# Fitting a minibinder to a D-alanyl carrier protein

A leucine sits on a helix of the D-alanyl carrier protein from Eubacteriales, its oily side chain conspicuous among the aspartates and glutamates nearby. That mixed surface was the site for a 79-residue minibinder, which a script altered step by step, always working from the current lead. Every structure and outcome here comes from computation, and none was measured.

Target sequence: MQEKLIDILERICEDEVVREDLDLDLFEAGLLDSLGFTELLVDIEDTFGIVISPSEVEREEMATANKILALLAERG

Starting binder: SNPPPNSPAGIKQRLVAAKKKLVNLQKRLRYRQRKDRELEKQGPSAAVARMGKASRELIALLKAFIPEYKVLIAELEAA

Here is the predicted structure of the unmutated complex.
Amino acid sequence: MQEKLIDILERICEDEVVREDLDLDLFEAGLLDSLGFTELLVDIEDTFGIVISPSEVEREEMATANKILALLAERG
Amino acid sequence: SNPPPNSPAGIKQRLVAAKKKLVNLQKRLRYRQRKDRELEKQGPSAAVARMGKASRELIALLKAFIPEYKVLIAELEAA
Repeated sequence: MQEKLIDILERICEDEVVREDLDLDLFEAGLLDSLGFTELLVDIEDTFGIVISPSEVEREEMATANKILALLAERG
Repeated sequence: SNPPPNSPAGIKQRLVAAKKKLVNLQKRLRYRQRKDRELEKQGPSAAVARMGKASRELIALLKAFIPEYKVLIAELEAA
């Protein structure tokens, strides 16, 4: 789960820092925006089969790799 | 700290960032188009419909952003 999620994030953000700091706030760092967030939700469903609607989560709940992993573990 | 955005150093920094972003957007577009074709090979389902709709919207947005970055790069190169 973790390696696949980090691969998704690195593809969208195109920055290896997402592998180095799993607590980095991706929105505040400028690595993730609304477009990238939508790509993330699609790729999460495609990879893990987990459906996350944009309306069901606050952006802050998915702002770091560790927060996304915690959400996926809860939903998985 | 970052140089002033309209200084020569700031313009150079913005140009490097814009070129990197353009390459990133082009890679993301090609990836989305490939995933969309893969979804079209699957039979109909709620998941395919949901992901297909989202995929086509993403493709449209990526296609819209790419020319904006090309214009920005041209403006920064002329500055």

The starting binder met the target with two helices. On the first, N24 and K27 reached target E14, Y31 lay against target R11, and R28, R32 and K35 formed salt bridges with target E39, D43 and D46, respectively. On the second, R50 paired with target E45, M51 and L58 rested along the target's helix, and L61, L62 and F65 gathered around that leucine, target L35.

## Step 1: R28E

With R28E, predicted binding was sharply reduced. The arginine had formed a salt bridge with target E39, and the variant could not be placed reliably on the target. Glutamate probably turned an attraction into a repulsion. The starting design remained the current lead.

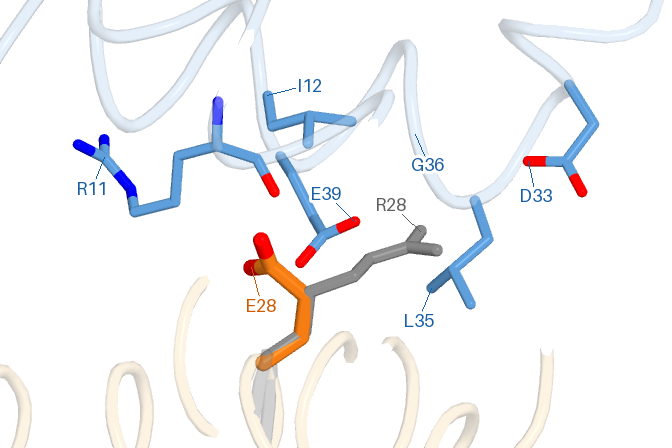
R28E overlaid on the earlier pose near target I12 and E39, with the old side chain in gray, the new one in orange and target residues in blue. These views use one predicted model apiece and draw its polar contacts as dashes; some don't hold up in repeat predictions, and the text doesn't count them.

## Step 2: R28W, R50N and L58H

The variant carrying R28W, R50N and L58H was expected to be a much weaker binder. It gave up the arginines paired with target E39 and E45, and put a polar ring where leucine had nestled against target T38, E39 and V42. No dependable pose emerged, and any of the swaps could have contributed.

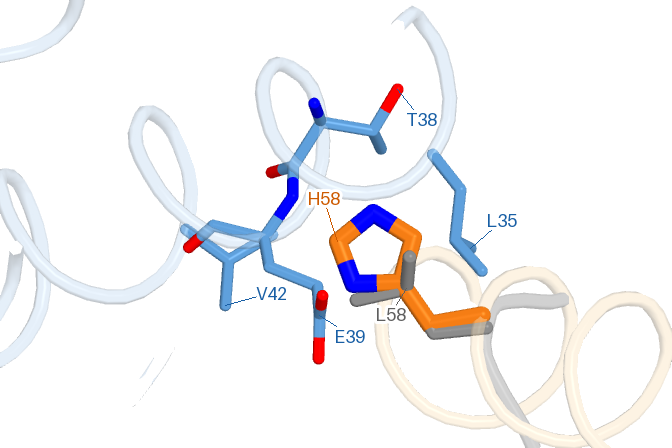
L58H overlaid on the earlier pose, with target T38, E39 and V42.

## Step 3: N24H, R32M and F65V

Together, N24H, R32M and F65V reduced predicted binding. In the binder, N24 had hydrogen-bonded to target E14 and the I12 backbone, R32 had paired with target D43, and F65 had touched target L35. The variant's position was uncertain, so what the replacements did was unclear.

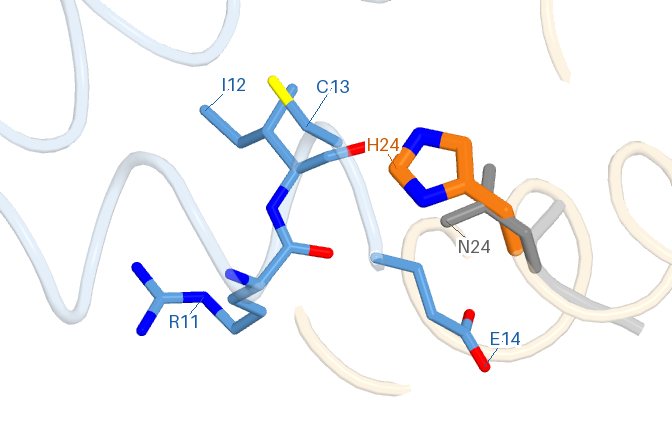
N24H overlaid on the earlier pose, beside target I12 and E14.

## Step 4: R30A, R32Q and S55Y

Predicted binding improved with R30A, R32Q and S55Y. Binder R32 had paired with target D43 but also sat near the positive target R11. Neutral glutamine removed that like-charge encounter and hydrogen-bonded to target E39 and D43. On the second helix, S55 had made no lasting contact, whereas tyrosine reached far enough to lie against target V42 and hydrogen-bond to target D46.

Position 30 stayed clear of the target. Elsewhere, R28 settled against target E39 and L58 lost touch with target T38. Both Q32 and Y55 plausibly helped, though their effects were not separated. This design became the current lead.

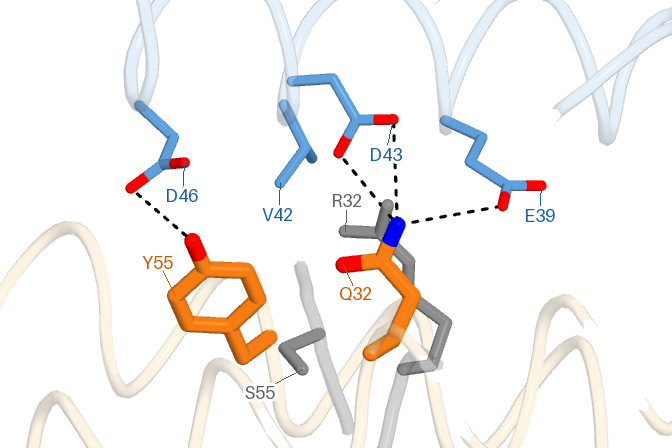
R32Q and S55Y with target E39, V42, D43 and D46.

## Step 5: Y55Q, L61Q and L62E

Y55Q, L61Q and L62E greatly reduced predicted binding. The new tyrosine was gone, the leucines against target L35 became polar, and no convincing arrangement was found. A likely factor is that glutamine and glutamate are costly to bury against a hydrophobic side chain.

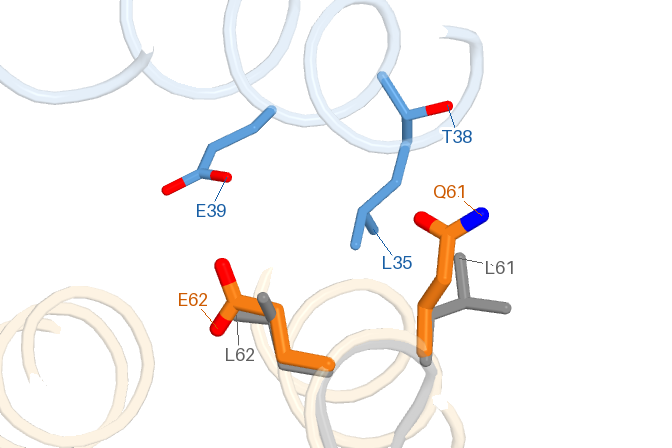
L61Q and L62E overlaid on the earlier pose, near target L35 and T38.

## Step 6: Y31R, R50Y and L61F

The combination of Y31R, R50Y and L61F was expected to be a far weaker binder. Binder Y31 had leaned on target R11 and hydrogen-bonded to it, so arginine there may have been repelled. The charge facing target E45 also vanished, and a bulkier ring replaced a leucine beside target L35. Without a trustworthy pose, the cause stayed open.

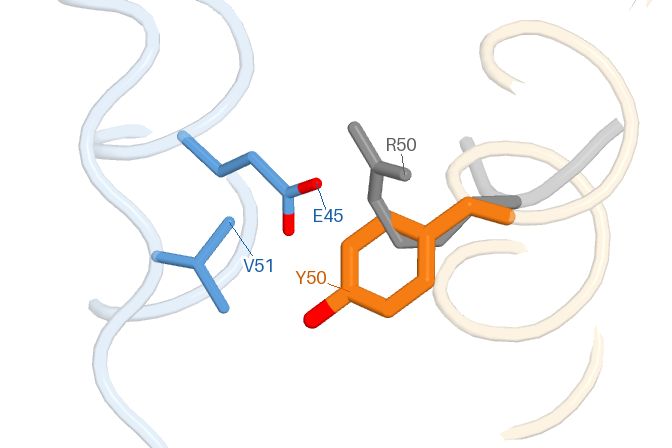
R50Y with target E45 and V51.

## Step 7: R28L, Y55R and L61F

After R28L, Y55R and L61F, predicted binding was much reduced. Leucine could not replace the salt bridge from R28 to target E39, and the side chains resting on target V42 and L35 changed shape at the same time. The variant had no well-defined placement.

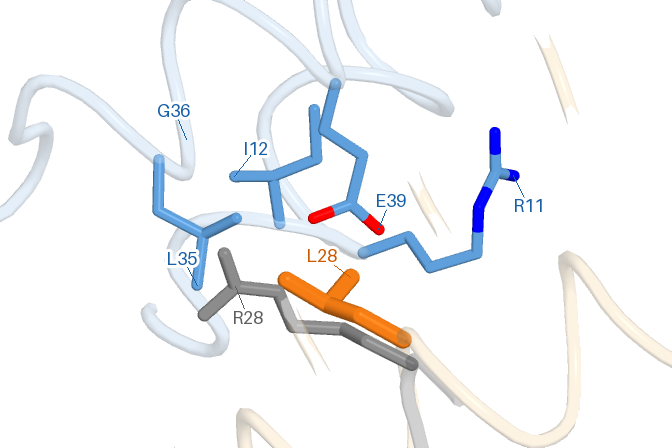
R28L overlaid on the earlier pose, near target I12 and E39.

## Step 8: F65E

The single swap F65E was expected to give a stronger binder. Phenylalanine on the second helix had rested against target L35, while glutamate sat near target D33, another negative charge. That would ordinarily be unfavorable, so the contacts do not explain the gain. E65 joined the swaps from step 4 in the current lead.

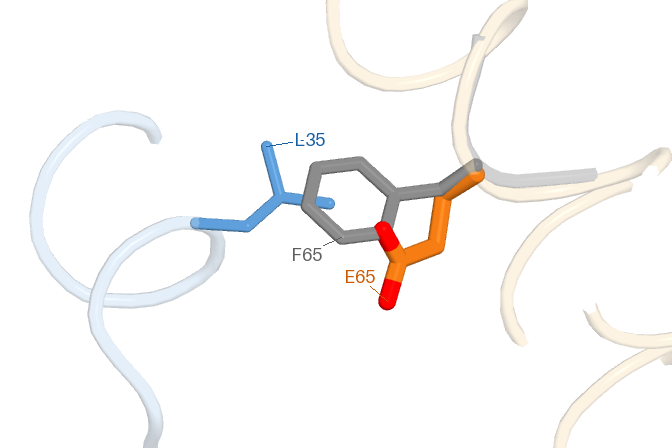
F65E beside target L35.

## Step 9: R50Y, L62Y and E65Y

Introducing tyrosines through R50Y, L62Y and E65Y reduced predicted binding. The binder shifted: Y50 traded the salt bridge with target E45 for contacts with target V51, S53 and E56, Y62 spread from target L35 to T38 and V42, and Y65 met target S34 and L35.

The first helix found new partners, including target D43 for R28, but lost packing against target R11, I12 and E14. The new contacts apparently did not make up for the old ones.

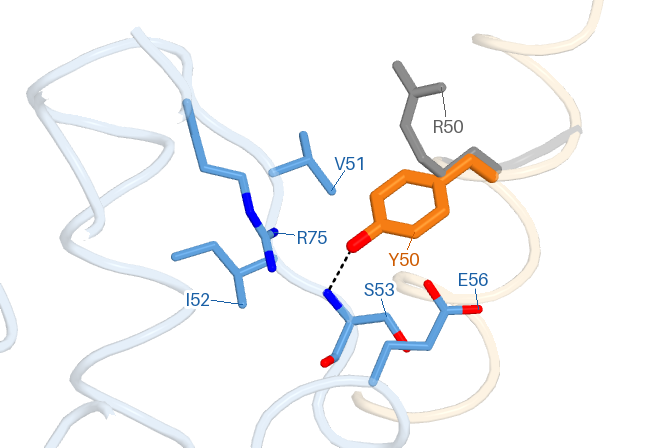
R50Y with target V51, S53 and E56, the old binder overlaid on the new pose.

## Step 10: R50Y

On its own, R50Y sharply reduced predicted binding. Arginine had formed a salt bridge with target E45, which tyrosine only grazed. With nothing else swapped, this suggested that the charge pair mattered.

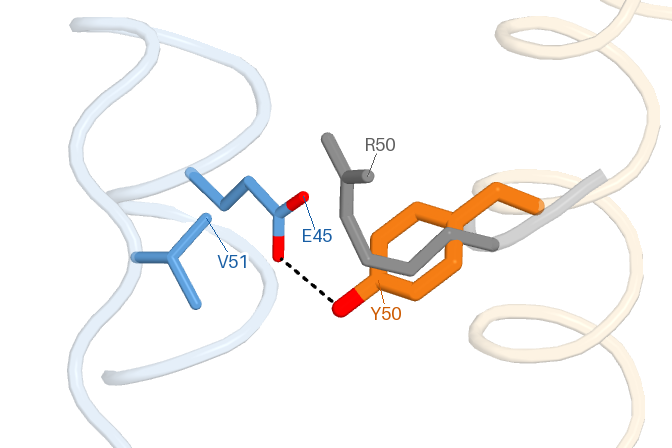
R50Y beside target E45 and V51.

## Step 11: R50M

The R50M variant was expected to be a weaker binder. Methionine made no persistent contact with the target, although neighboring M51 picked up target V42. Methionine is long and flexible like arginine but uncharged, which again pointed to the missing salt bridge with target E45.

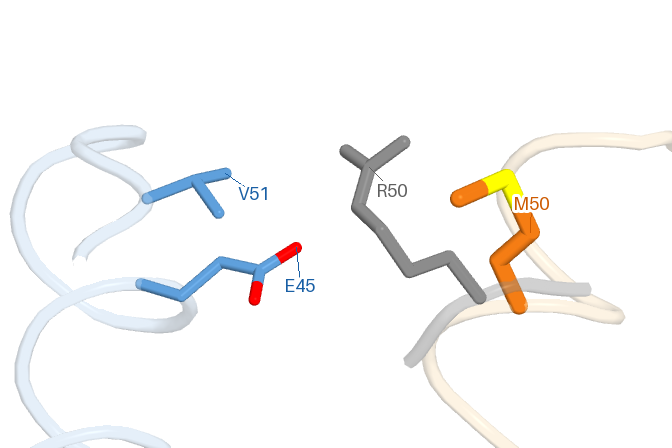
R50M with target E45 and V51.

## Step 12: R28I, K35Y and R50Y

Predicted binding was greatly reduced by R28I, K35Y and R50Y. These swaps removed the positive partners of target E39, D46 and E45, and the binder found no settled position. Uncharged side chains probably suited this acidic stretch poorly, although R50Y alone had already produced a large drop.

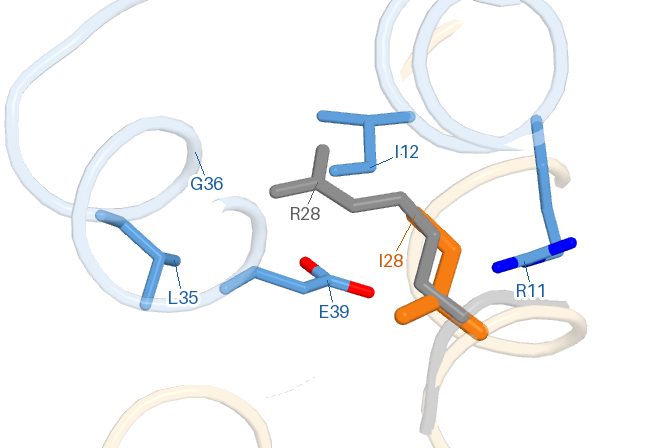
R28I overlaid on the earlier pose, with target I12 and E39.

## Step 13: K20R

K20R left predicted binding essentially unchanged. Lysine on the first helix had only brushed target E14, while arginine hydrogen-bonded to its backbone. A bond at the rim may gain little because water can serve the same groups. The current lead kept K20.

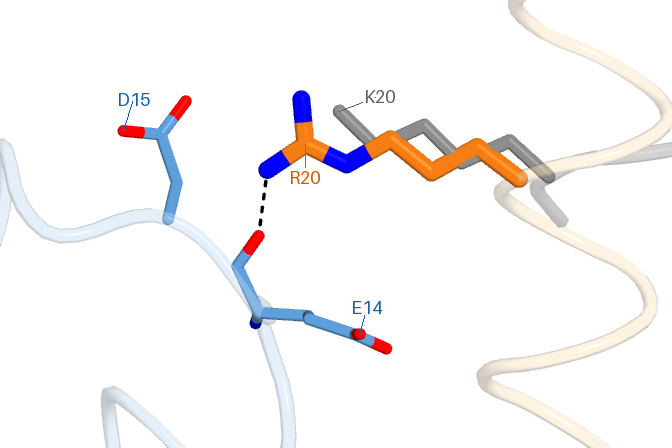
K20R near target E14 and D15.

## Step 14: N24F, R28Y and E65W

With N24F, R28Y and E65W, the design was expected to be a weaker binder. It adopted a different pose, in which F24 lost the asparagine's hold on target E14. Y28 lay against target E39, V42 and D43 and hydrogen-bonded to the last, while W65 covered target S34 and L35. The aromatic packing seemingly did not compensate for the lost polar contacts, including the salt bridge to target E39.

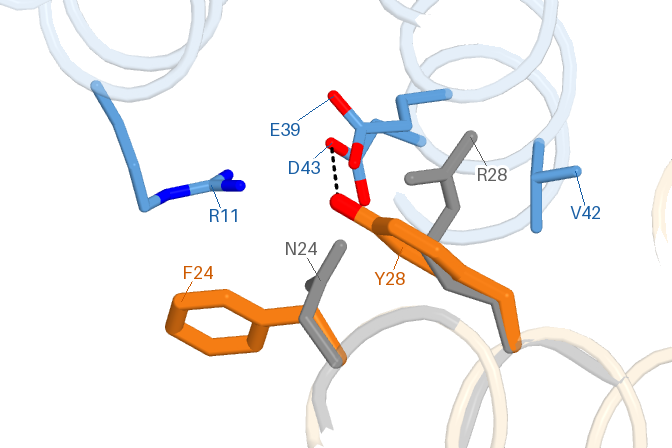
R28Y and N24F with target E39, V42 and D43, the old binder overlaid on the new pose.

## Step 15: Y31I, Q32N and L58E

Y31I, Q32N and L58E reduced predicted binding by a wide margin. The binder sat differently, with position 31 moving from target R11 to E14, and position 32 from target E39 and D43 to D33. Where L58 had rested on target E39 and V42, glutamate ended up by target D33 and L35. Repulsion from target E39 may have encouraged the move.

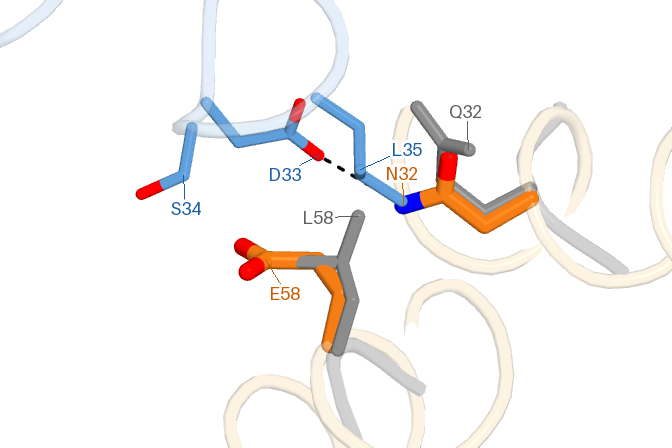
L58E and Q32N with target D33, S34 and L35, the old binder overlaid on the new pose.

## Step 16: R28T, Q32N and Y55Q

A much weaker binder was expected from R28T, Q32N and Y55Q. Each replacement was polar but shorter than the side chain that had reached the target's helix between E39 and D46. Lost reach and lost charge were both plausible causes, but the pose was too uncertain to tell.

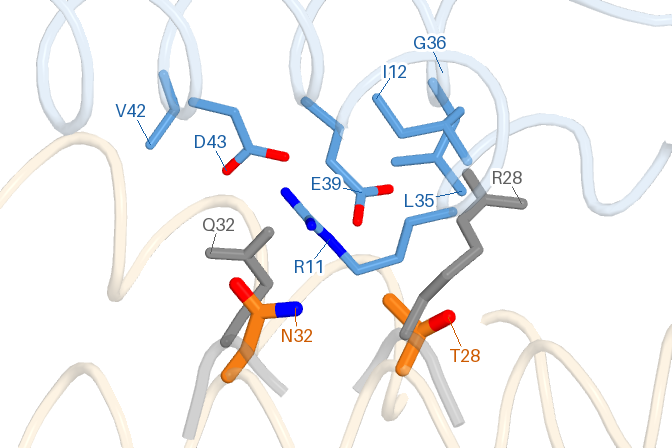
R28T and Q32N overlaid on the earlier pose, with target I12, E39 and D43.

## Step 17: R28Y, K35F and R50E

With R28Y, K35F and R50E, predicted binding was heavily reduced. Target E39 and D46 lost their positive partners, and the partner of target E45 became negative. No reliable pose remained, consistent with a poor charge match.

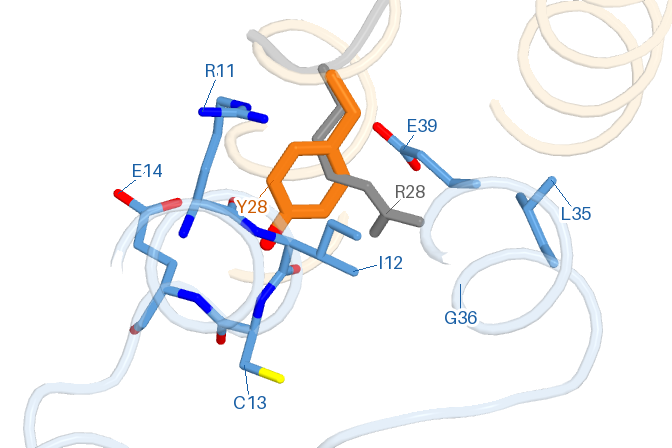
R28Y overlaid on the earlier pose, near target R11, I12 and E39.

## Step 18: K27E

Predicted binding was about the same after K27E. A salt bridge from the first helix to target E14 gave way to neighboring negative charges, so the contacts alone would have suggested a penalty. Perhaps this target loop was exposed enough for water to screen the charges. The current lead retained K27.

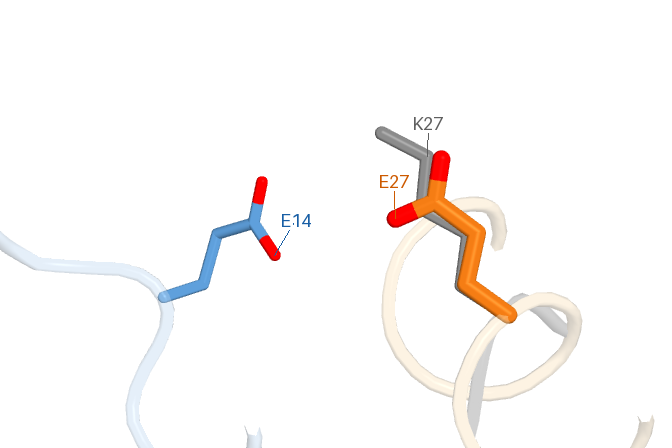
K27E beside target E14.

## Step 19: Q13R, D36Y and G43P

Q13R, D36Y and G43P improved predicted binding, and the variant became the current lead. Binder positions 13 and 36 lay in the first helix and 43 in a loop, and none had a lasting target contact before or after. Binder Q32 gained packing against target E39, but the contacts offer little explanation. Proline might have stiffened the loop, though no swap was tested alone.

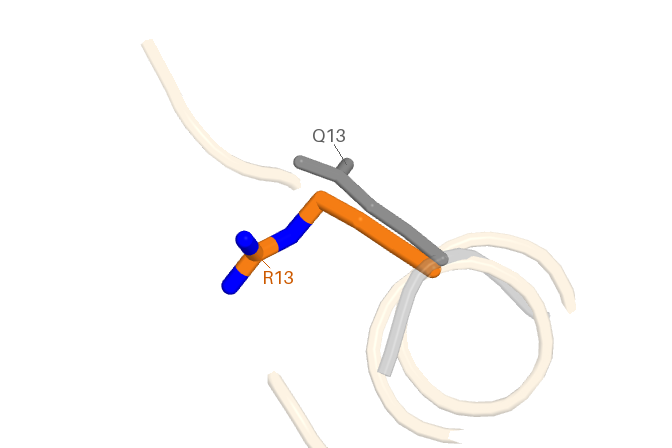
Q13R, with no target residue close enough to be drawn.

## The final design

The design from step 19 was the best overall and was expected to be a much stronger binder than the start, with a confidently predicted interface. It carried Q13R, R30A, R32Q, D36Y, G43P, S55Y and F65E.

Final binder: SNPPPNSPAGIKRRLVAAKKKLVNLQKRLAYQQRKYRELEKQPPSAAVARMGKAYRELIALLKAEIPEYKVLIAELEAA

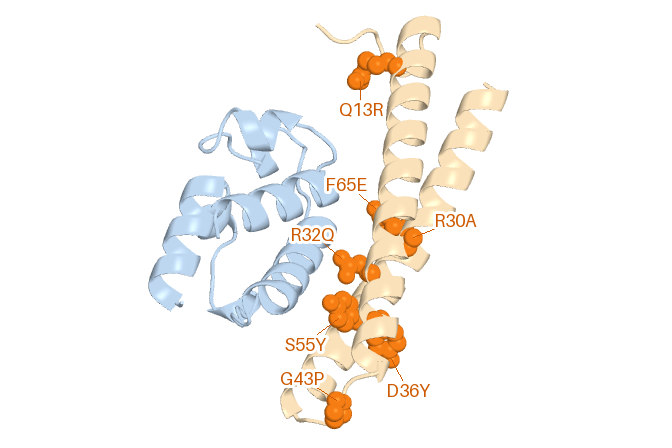
The whole final complex, with the target in pale blue, the binder in pale orange and side chains that differ from the start as orange spheres.

## What this target wants from a binder

The predictions favor long, positive side chains facing the target's acidic helix. The clearest cases were binder R28 against target E39 and R50 against target E45, where single swaps reduced predicted binding. Binder K35 paired with target D46 but was only changed alongside other residues. Charge mattered less at binder position 27, which tolerated a reversal.

Around those salt bridges, the favored design used neutral hydrogen-bonding groups: N24 for target I12 and E14, Y31 for target R11, Q32 for target E39 and D43, and Y55 for target D46, with its ring on target V42. Hydrophobic M51 and L58 lay along the target's helix, and L61 and L62 covered target L35. Support for these choices came from contacts and combined swaps, so it is less certain. At nearby binder position 65, glutamate was preferred to phenylalanine.

The predictions argue against removing the charge at binder positions 28 and 50 and, more tentatively, against making the interface leucines polar or adding several aromatic rings that move the binder out of its pose.